# Designing a nanobody against SecB

How does one binder satisfy a surface that is partly charged and partly greasy? Our site on the preprotein translocase subunit SecB from Planococcaceae combines helices bearing glutamates, threonines and nonpolar side chains with a neighbouring strand bearing leucines. Covering nonpolar surface generally pays, but polar groups that lose their water need new partners. Every structure here is generated by a model, and every effect on binding is predicted from those structures rather than measured.

The target sequence: MKDPVIKFKGYSIQQMIYQKVDSKEGSPSSKLNLSCGISEDMKFGKIIITVEFINSEVQILLTVEGLFDVKGVESKESIEEFLTVNGTAIVYPYVRSIMSMVSSLDSNNAIILPTINTTNFID

The starting nanobody: QVQLQESGGGLVQPGGSLRLSCAASGSISNILLMGWYRQTPGNQRELVATITNGGSTNYADSLKGRFTISRENAENTVYLQMNSLKPEDTAIYYCKYVFLDILRGVEIYWGQGTQVTVSS

Each variant is made from the best design so far, which we call the template, and is compared with it. The nanobody's binding loops are CDR1, CDR2 and CDR3.

1. Binder Leu100 in CDR3 rests against target Leu32, Thr88 and Tyr92. Does L100S weaken predicted binding? Yes, it does. The variant has no reliably modelled position on the target, probably because a small, polar serine cannot fill the space that leucine occupies between strand and helix.

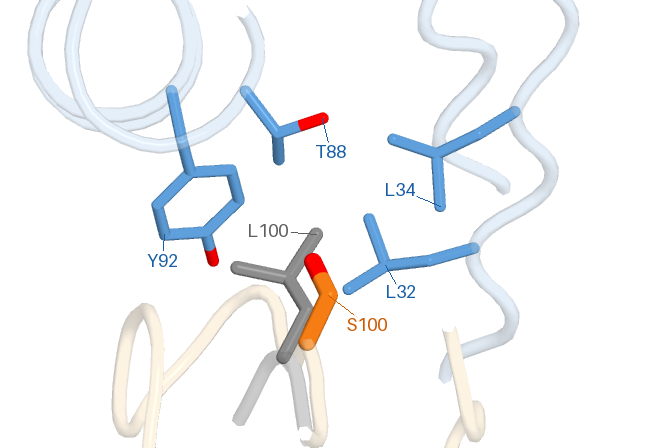
L100S is overlaid on the template's pose, with the old side chain gray, the new one orange, and target Leu32, Leu34, Thr88 and Tyr92 blue. The close-ups each come from a single predicted structure, whose polar contacts are dashed; a bond that most other predictions lack is treated as absent in the text.

2. Binder Val106, also in CDR3, touches target Thr88 and Ala89. Would we expect better or worse binding after V106Y? Worse, according to the prediction. No dependable complex emerges, and a tyrosine ring may simply be too large to sit so close to the helix.

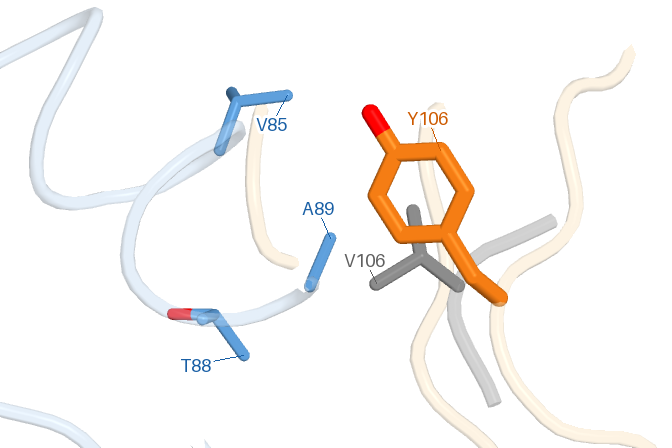
V106Y is shown beside target Val85, Thr88 and Ala89.

3. In the binder's CDR2, Asn53 grazes target Leu34 and Thr84, while Asn58 hydrogen-bonds to target Glu81. Can you judge whether N53Y with N58T makes a better or a worse binder? A far worse one is predicted, with an uncertain placement. Threonine may fail to reach the glutamate, or tyrosine may crowd its neighbours, but we cannot separate the two edits.

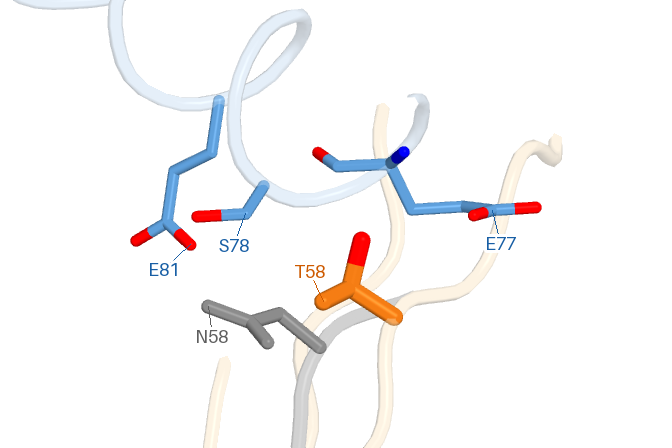
N58T is shown with target Glu77, Ser78 and Glu81.

4. Binder Leu33 in CDR1 lies against target Glu81 and Val85, and binder Leu103 in CDR3 makes a backbone hydrogen bond to target Arg96. If a variant with L33F and L103V were built, would it beat the template? Probably not; it is predicted to fall far short. Its contacts cannot be read reliably. A bulky ring against the helix or a branch next to the loop's backbone could each be responsible.

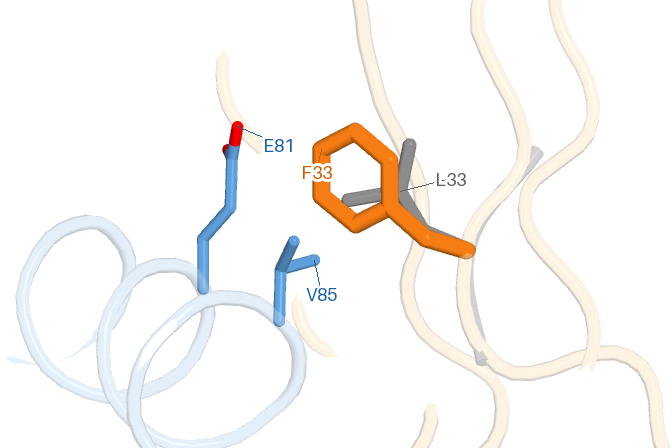
L33F is overlaid on the template's pose near target Glu81 and Val85.

5. Return to binder Asn58 and its hydrogen bond to target Glu81. True or false: N58R would boost predicted affinity? True, it goes up, and this variant becomes the template. Arg58 forms a salt bridge with target Glu81 and lies against target Ser78. A long, positively charged side chain plausibly suits this acidic stretch better than a short, neutral amide.

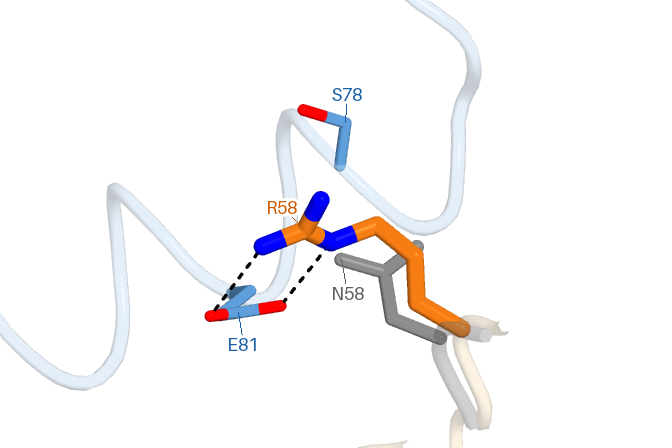
N58R is shown with target Ser78 and Glu81.

6. The binder's own Leu32, in CDR1, contacts target Thr88. How would L32Q change the interaction? It is predicted to weaken it greatly, leaving no well-defined complex. Threonine offers a methyl group as well as a hydroxyl, so leucine probably enjoys a nonpolar contact that glutamine's amide replaces poorly.

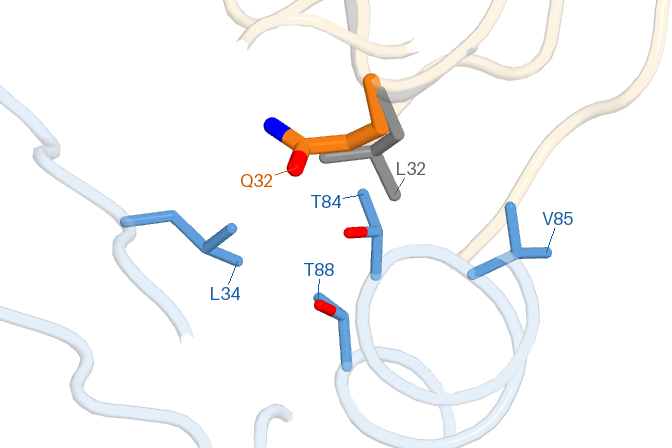
L32Q is overlaid on the template's pose beside target Leu34, Thr84, Val85 and Thr88.

7. In this template, binder Thr52 in CDR2 sits against target Glu81. Does T52L make the nanobody a weaker binder? Yes, much weaker in the prediction, and its position becomes uncertain. Leucine adds bulk and removes a hydroxyl beside an acidic residue, but we have no trustworthy contacts to show whether either matters.

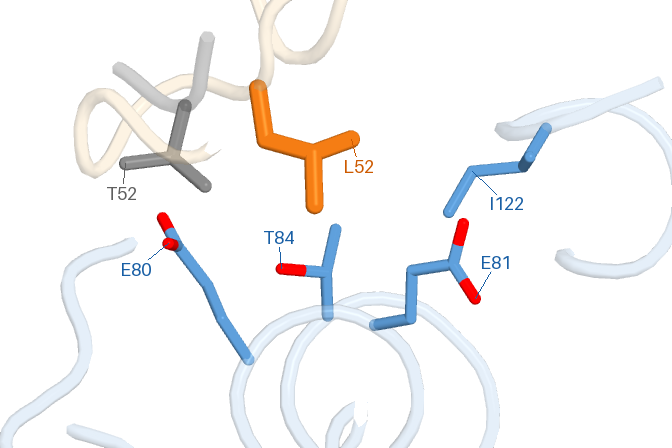
T52L is shown with target Glu80, Glu81, Thr84 and Ile122.

8. Binder Leu103 bonds to target Arg96 through its backbone. Would binding be better or worse after L103R? Better, as computed, so Arg103 joins Arg58 in the template. The backbone hydrogen bond persists and no new contact appears, leaving the gain unexplained. Perhaps a side chain facing water is better charged than greasy.

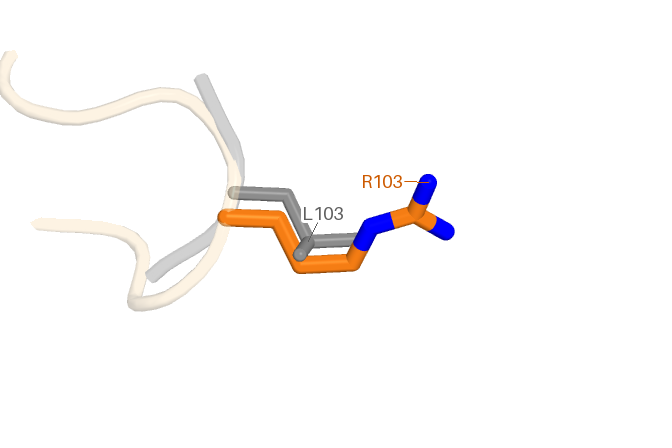
L103R is shown with no target residue near enough to draw.

9. Binder Ile102 in CDR3 touches target Leu32 and makes a backbone hydrogen bond to target Tyr92. Would you say I102Y gives a better or a worse binder? A far worse one, by prediction. The variant finds no convincing placement, which may mean that the ring is hard to accommodate in this template.

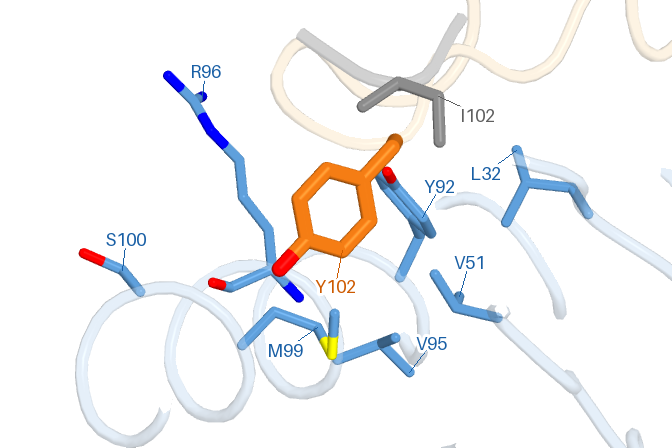
I102Y is overlaid on the template's pose among target residues including Leu32, Val51, Tyr92 and Arg96.

10. Now combine T52L and I102Y, replacing the binder's threonine at target Glu81 and its isoleucine at target Leu32 and Tyr92. Would this variant, if built, beat the template? Probably not; they are predicted to be about even, and the template stays. Binder Leu52 contacts target Glu80, Glu81 and Thr84, while binder Ser56 loses its packing against Glu80. Binder Tyr102 keeps the backbone bond to target Tyr92 but gives up target Leu32. These contacts do not explain why two separately damaging edits are tolerated together; computed effects need not add up.

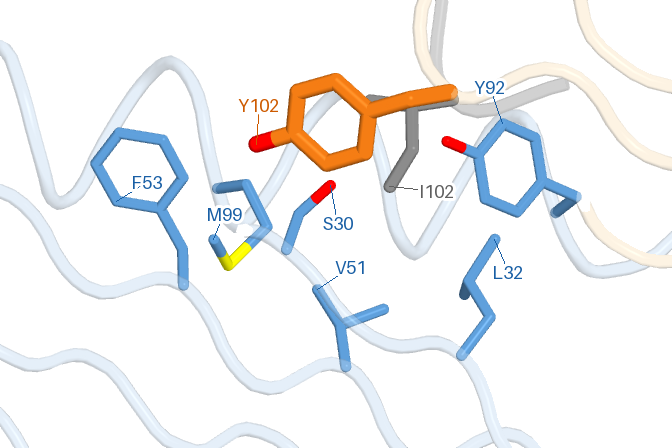
I102Y is shown among target residues including Ser30, Leu32, Val51 and Tyr92.

11. The template therefore still holds Ile102 against target Leu32, with its backbone bonded to target Tyr92. True or false: I102M would raise predicted affinity? False; it drops sharply, and no reliable arrangement emerges. Methionine is also nonpolar, so isoleucine's branched, less flexible shape may be what matters in this setting.

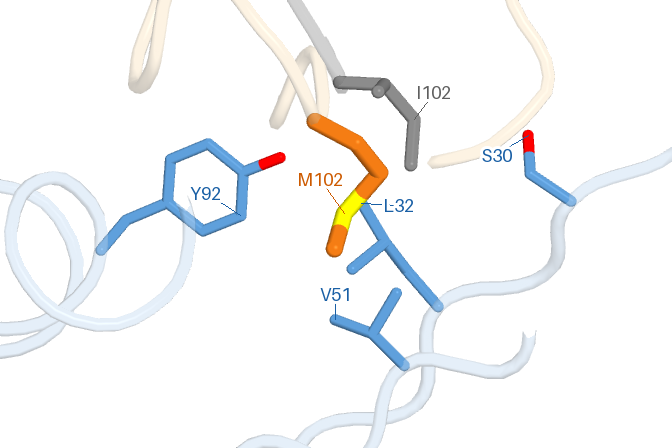
I102M is overlaid on the template's pose near target Ser30, Leu32, Val51 and Tyr92.

12. Binder Arg58 touches target Ser78 and pairs with target Glu81, while binder Asp101 in CDR3 only brushes target Tyr92. How would R58Y with D101V change the interaction? It is expected to weaken it severely, and the binding geometry becomes unclear. Tyrosine cannot supply the salt bridge, which is a likely cost, but replacing the aspartate might also disturb CDR3.

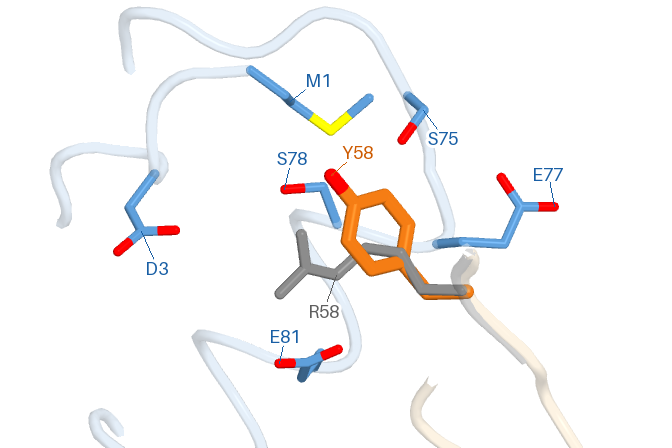
R58Y is overlaid on the template's pose near target residues including Glu77, Ser78 and Glu81.

13. Binder Asn30 in CDR1 touches target Leu32, and binder Asn53 only just reaches target Leu34 and Thr84. Does N30Y with N53M make a weaker binder? No, a stronger one is predicted, and both edits enter the template. Tyr30 lies along target Leu32, Asn33 and Leu34 and hydrogen-bonds to the backbone of Leu34. Met53 contacts target Leu34 and Ser35, and binder Leu32 gains contact with target Thr84. Fuller coverage of the strand probably helps, though neither edit can take the credit alone.

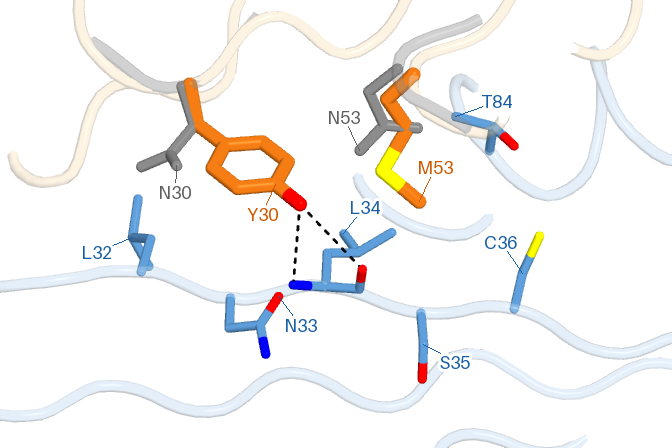
N30Y and N53M are shown with target Leu32 through Cys36 and Thr84.

14. In the new template, binder Thr52 still rests on target Glu81. Would binding be better or worse after T52L here? Worse, the prediction suggests. Leu52 reaches target Glu80, Glu81 and Thr84, but packing is lost between binder Ser56 and target Glu80 and between binder Met53 and target Ser35. Leucine may win its contacts at its neighbours' expense, which would fit its failure to improve any variant that carries it.

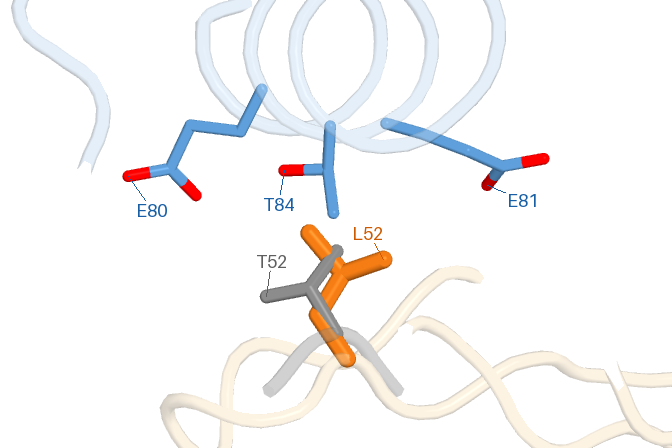
T52L is shown beside target Glu80, Glu81 and Thr84.

15. Binder Arg104 in CDR3 has no consistent contact with the target. Can you tell whether R104S yields a better or a worse binder? A worse one, as modelled. Ser104 grazes target Arg96, and binder Met53 gains contact with target Thr84, neither of which explains the loss. Arginine might contribute through loop shape or longer-range attraction to an acidic target.

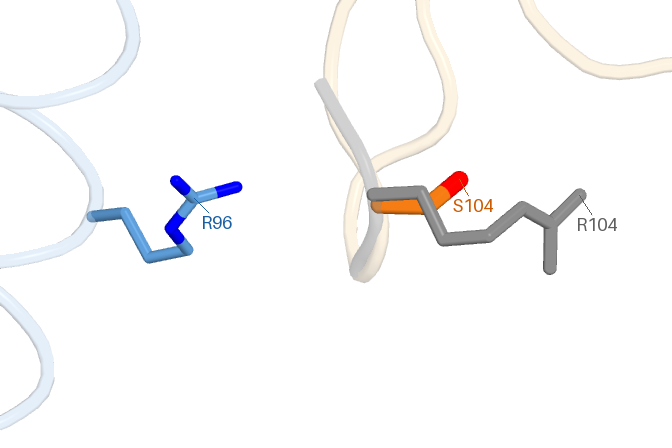
R104S is shown with target Arg96.

16. Binder Val98 in CDR3 meets target Val85. Assuming the V98M variant were built, would it outdo the template? Probably not; its predicted binding falls far short. Met98 still touches target Val85, while binder Met53 loses target Ser35. The longer side chain may shift a close fit, although so small a change in contacts hardly accounts for so large a loss.

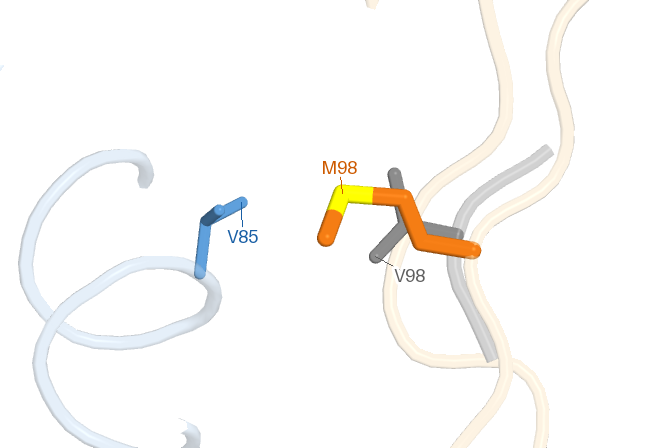
V98M is shown against target Val85.

17. Binder Leu32 now touches both Thr84 and Thr88 of the target. True or false: L32F would increase computed affinity? False; it falls steeply, and the nanobody has no settled placement. Since polar glutamine and bulky phenylalanine both fare badly, this position seems to need leucine's size as well as its nonpolar character.

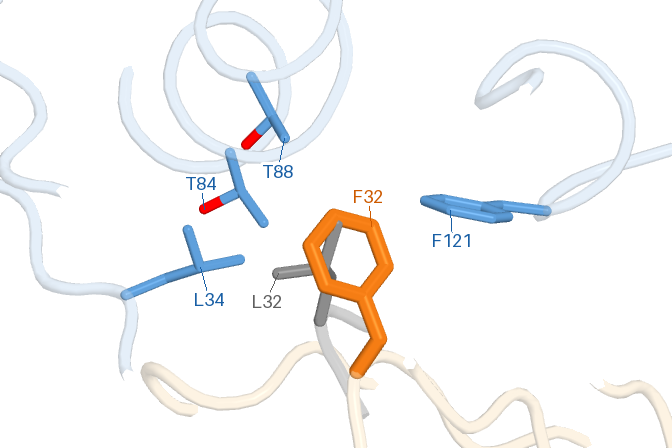
L32F is shown with target Leu34, Thr84, Thr88 and Phe121.

18. Binder Phe99 in CDR3 makes no lasting contact with the target. How would F99R change the interaction? It is predicted to weaken it. Arg99 likewise finds no steady partner, while binder Met53 trades target Ser35 for target Thr84. The effect is presumably indirect, perhaps because phenylalanine supports the loop that presents binder Val98 and Leu100.

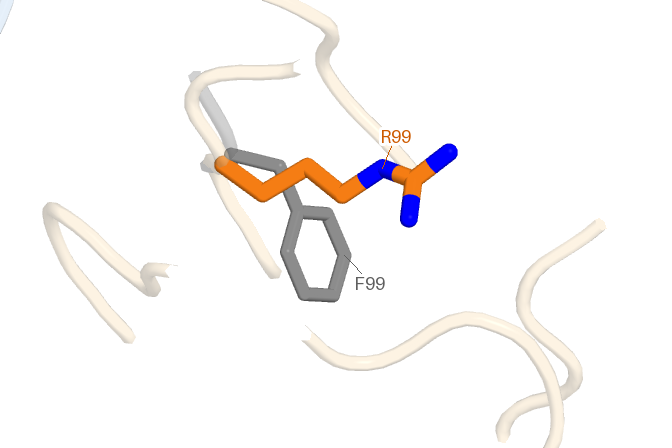
F99R is shown with no target residue close enough to draw.

The best design overall is variant 13, which carries N30Y, N53M, N58R and L103R. It is predicted to bind far better than the starting nanobody, and its interface is modelled with moderate confidence.

Its sequence: QVQLQESGGGLVQPGGSLRLSCAASGSISYILLMGWYRQTPGNQRELVATITMGGSTRYADSLKGRFTISRENAENTVYLQMNSLKPEDTAIYYCKYVFLDIRRGVEIYWGQGTQVTVSS

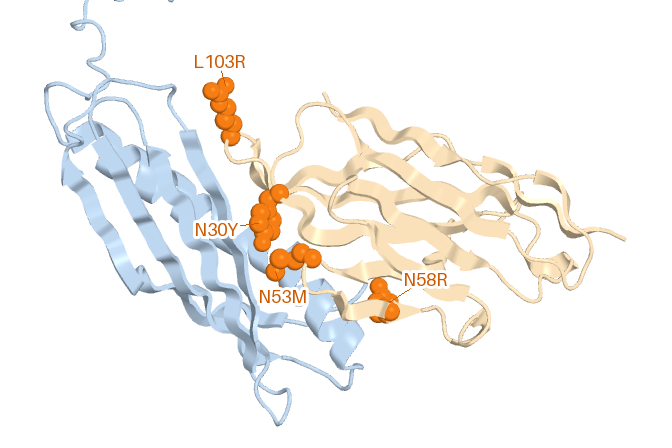
The whole final complex shows the target in pale blue and the binder in pale orange, with the side chains from N30Y, N53M, N58R and L103R as orange spheres.

So what does this target want from a binder? At the acidic stretch, the predictions favor a positive charge supported by small hydroxyl-bearing side chains. Binder Arg58 pairs with target Glu81, binder Thr50 and Thr52 meet the same glutamate, and binder Ser56 hydrogen-bonds to target Glu80. Along the strand from target Leu32 to Ser35, they favor binder Tyr30 and Met53 together, a hydrogen-bonding aromatic and a flexible nonpolar chain.

Between these regions, they favor branched aliphatic side chains. Binder Leu32, Leu33, Val98 and Val106 cover the helical surface around target Val85 and Thr88, while binder Leu100 and Ile102 link target Leu32 and Tyr92. Binder positions 102 and 103 also supply backbone hydrogen bonds, with arginine preferred to leucine at 103.

The predictions generally argue against making that aliphatic core bulkier or more polar, against leucine at binder position 52, and against treating binder Phe99 and Arg104 as dispensable merely because they lack a steady partner on the target.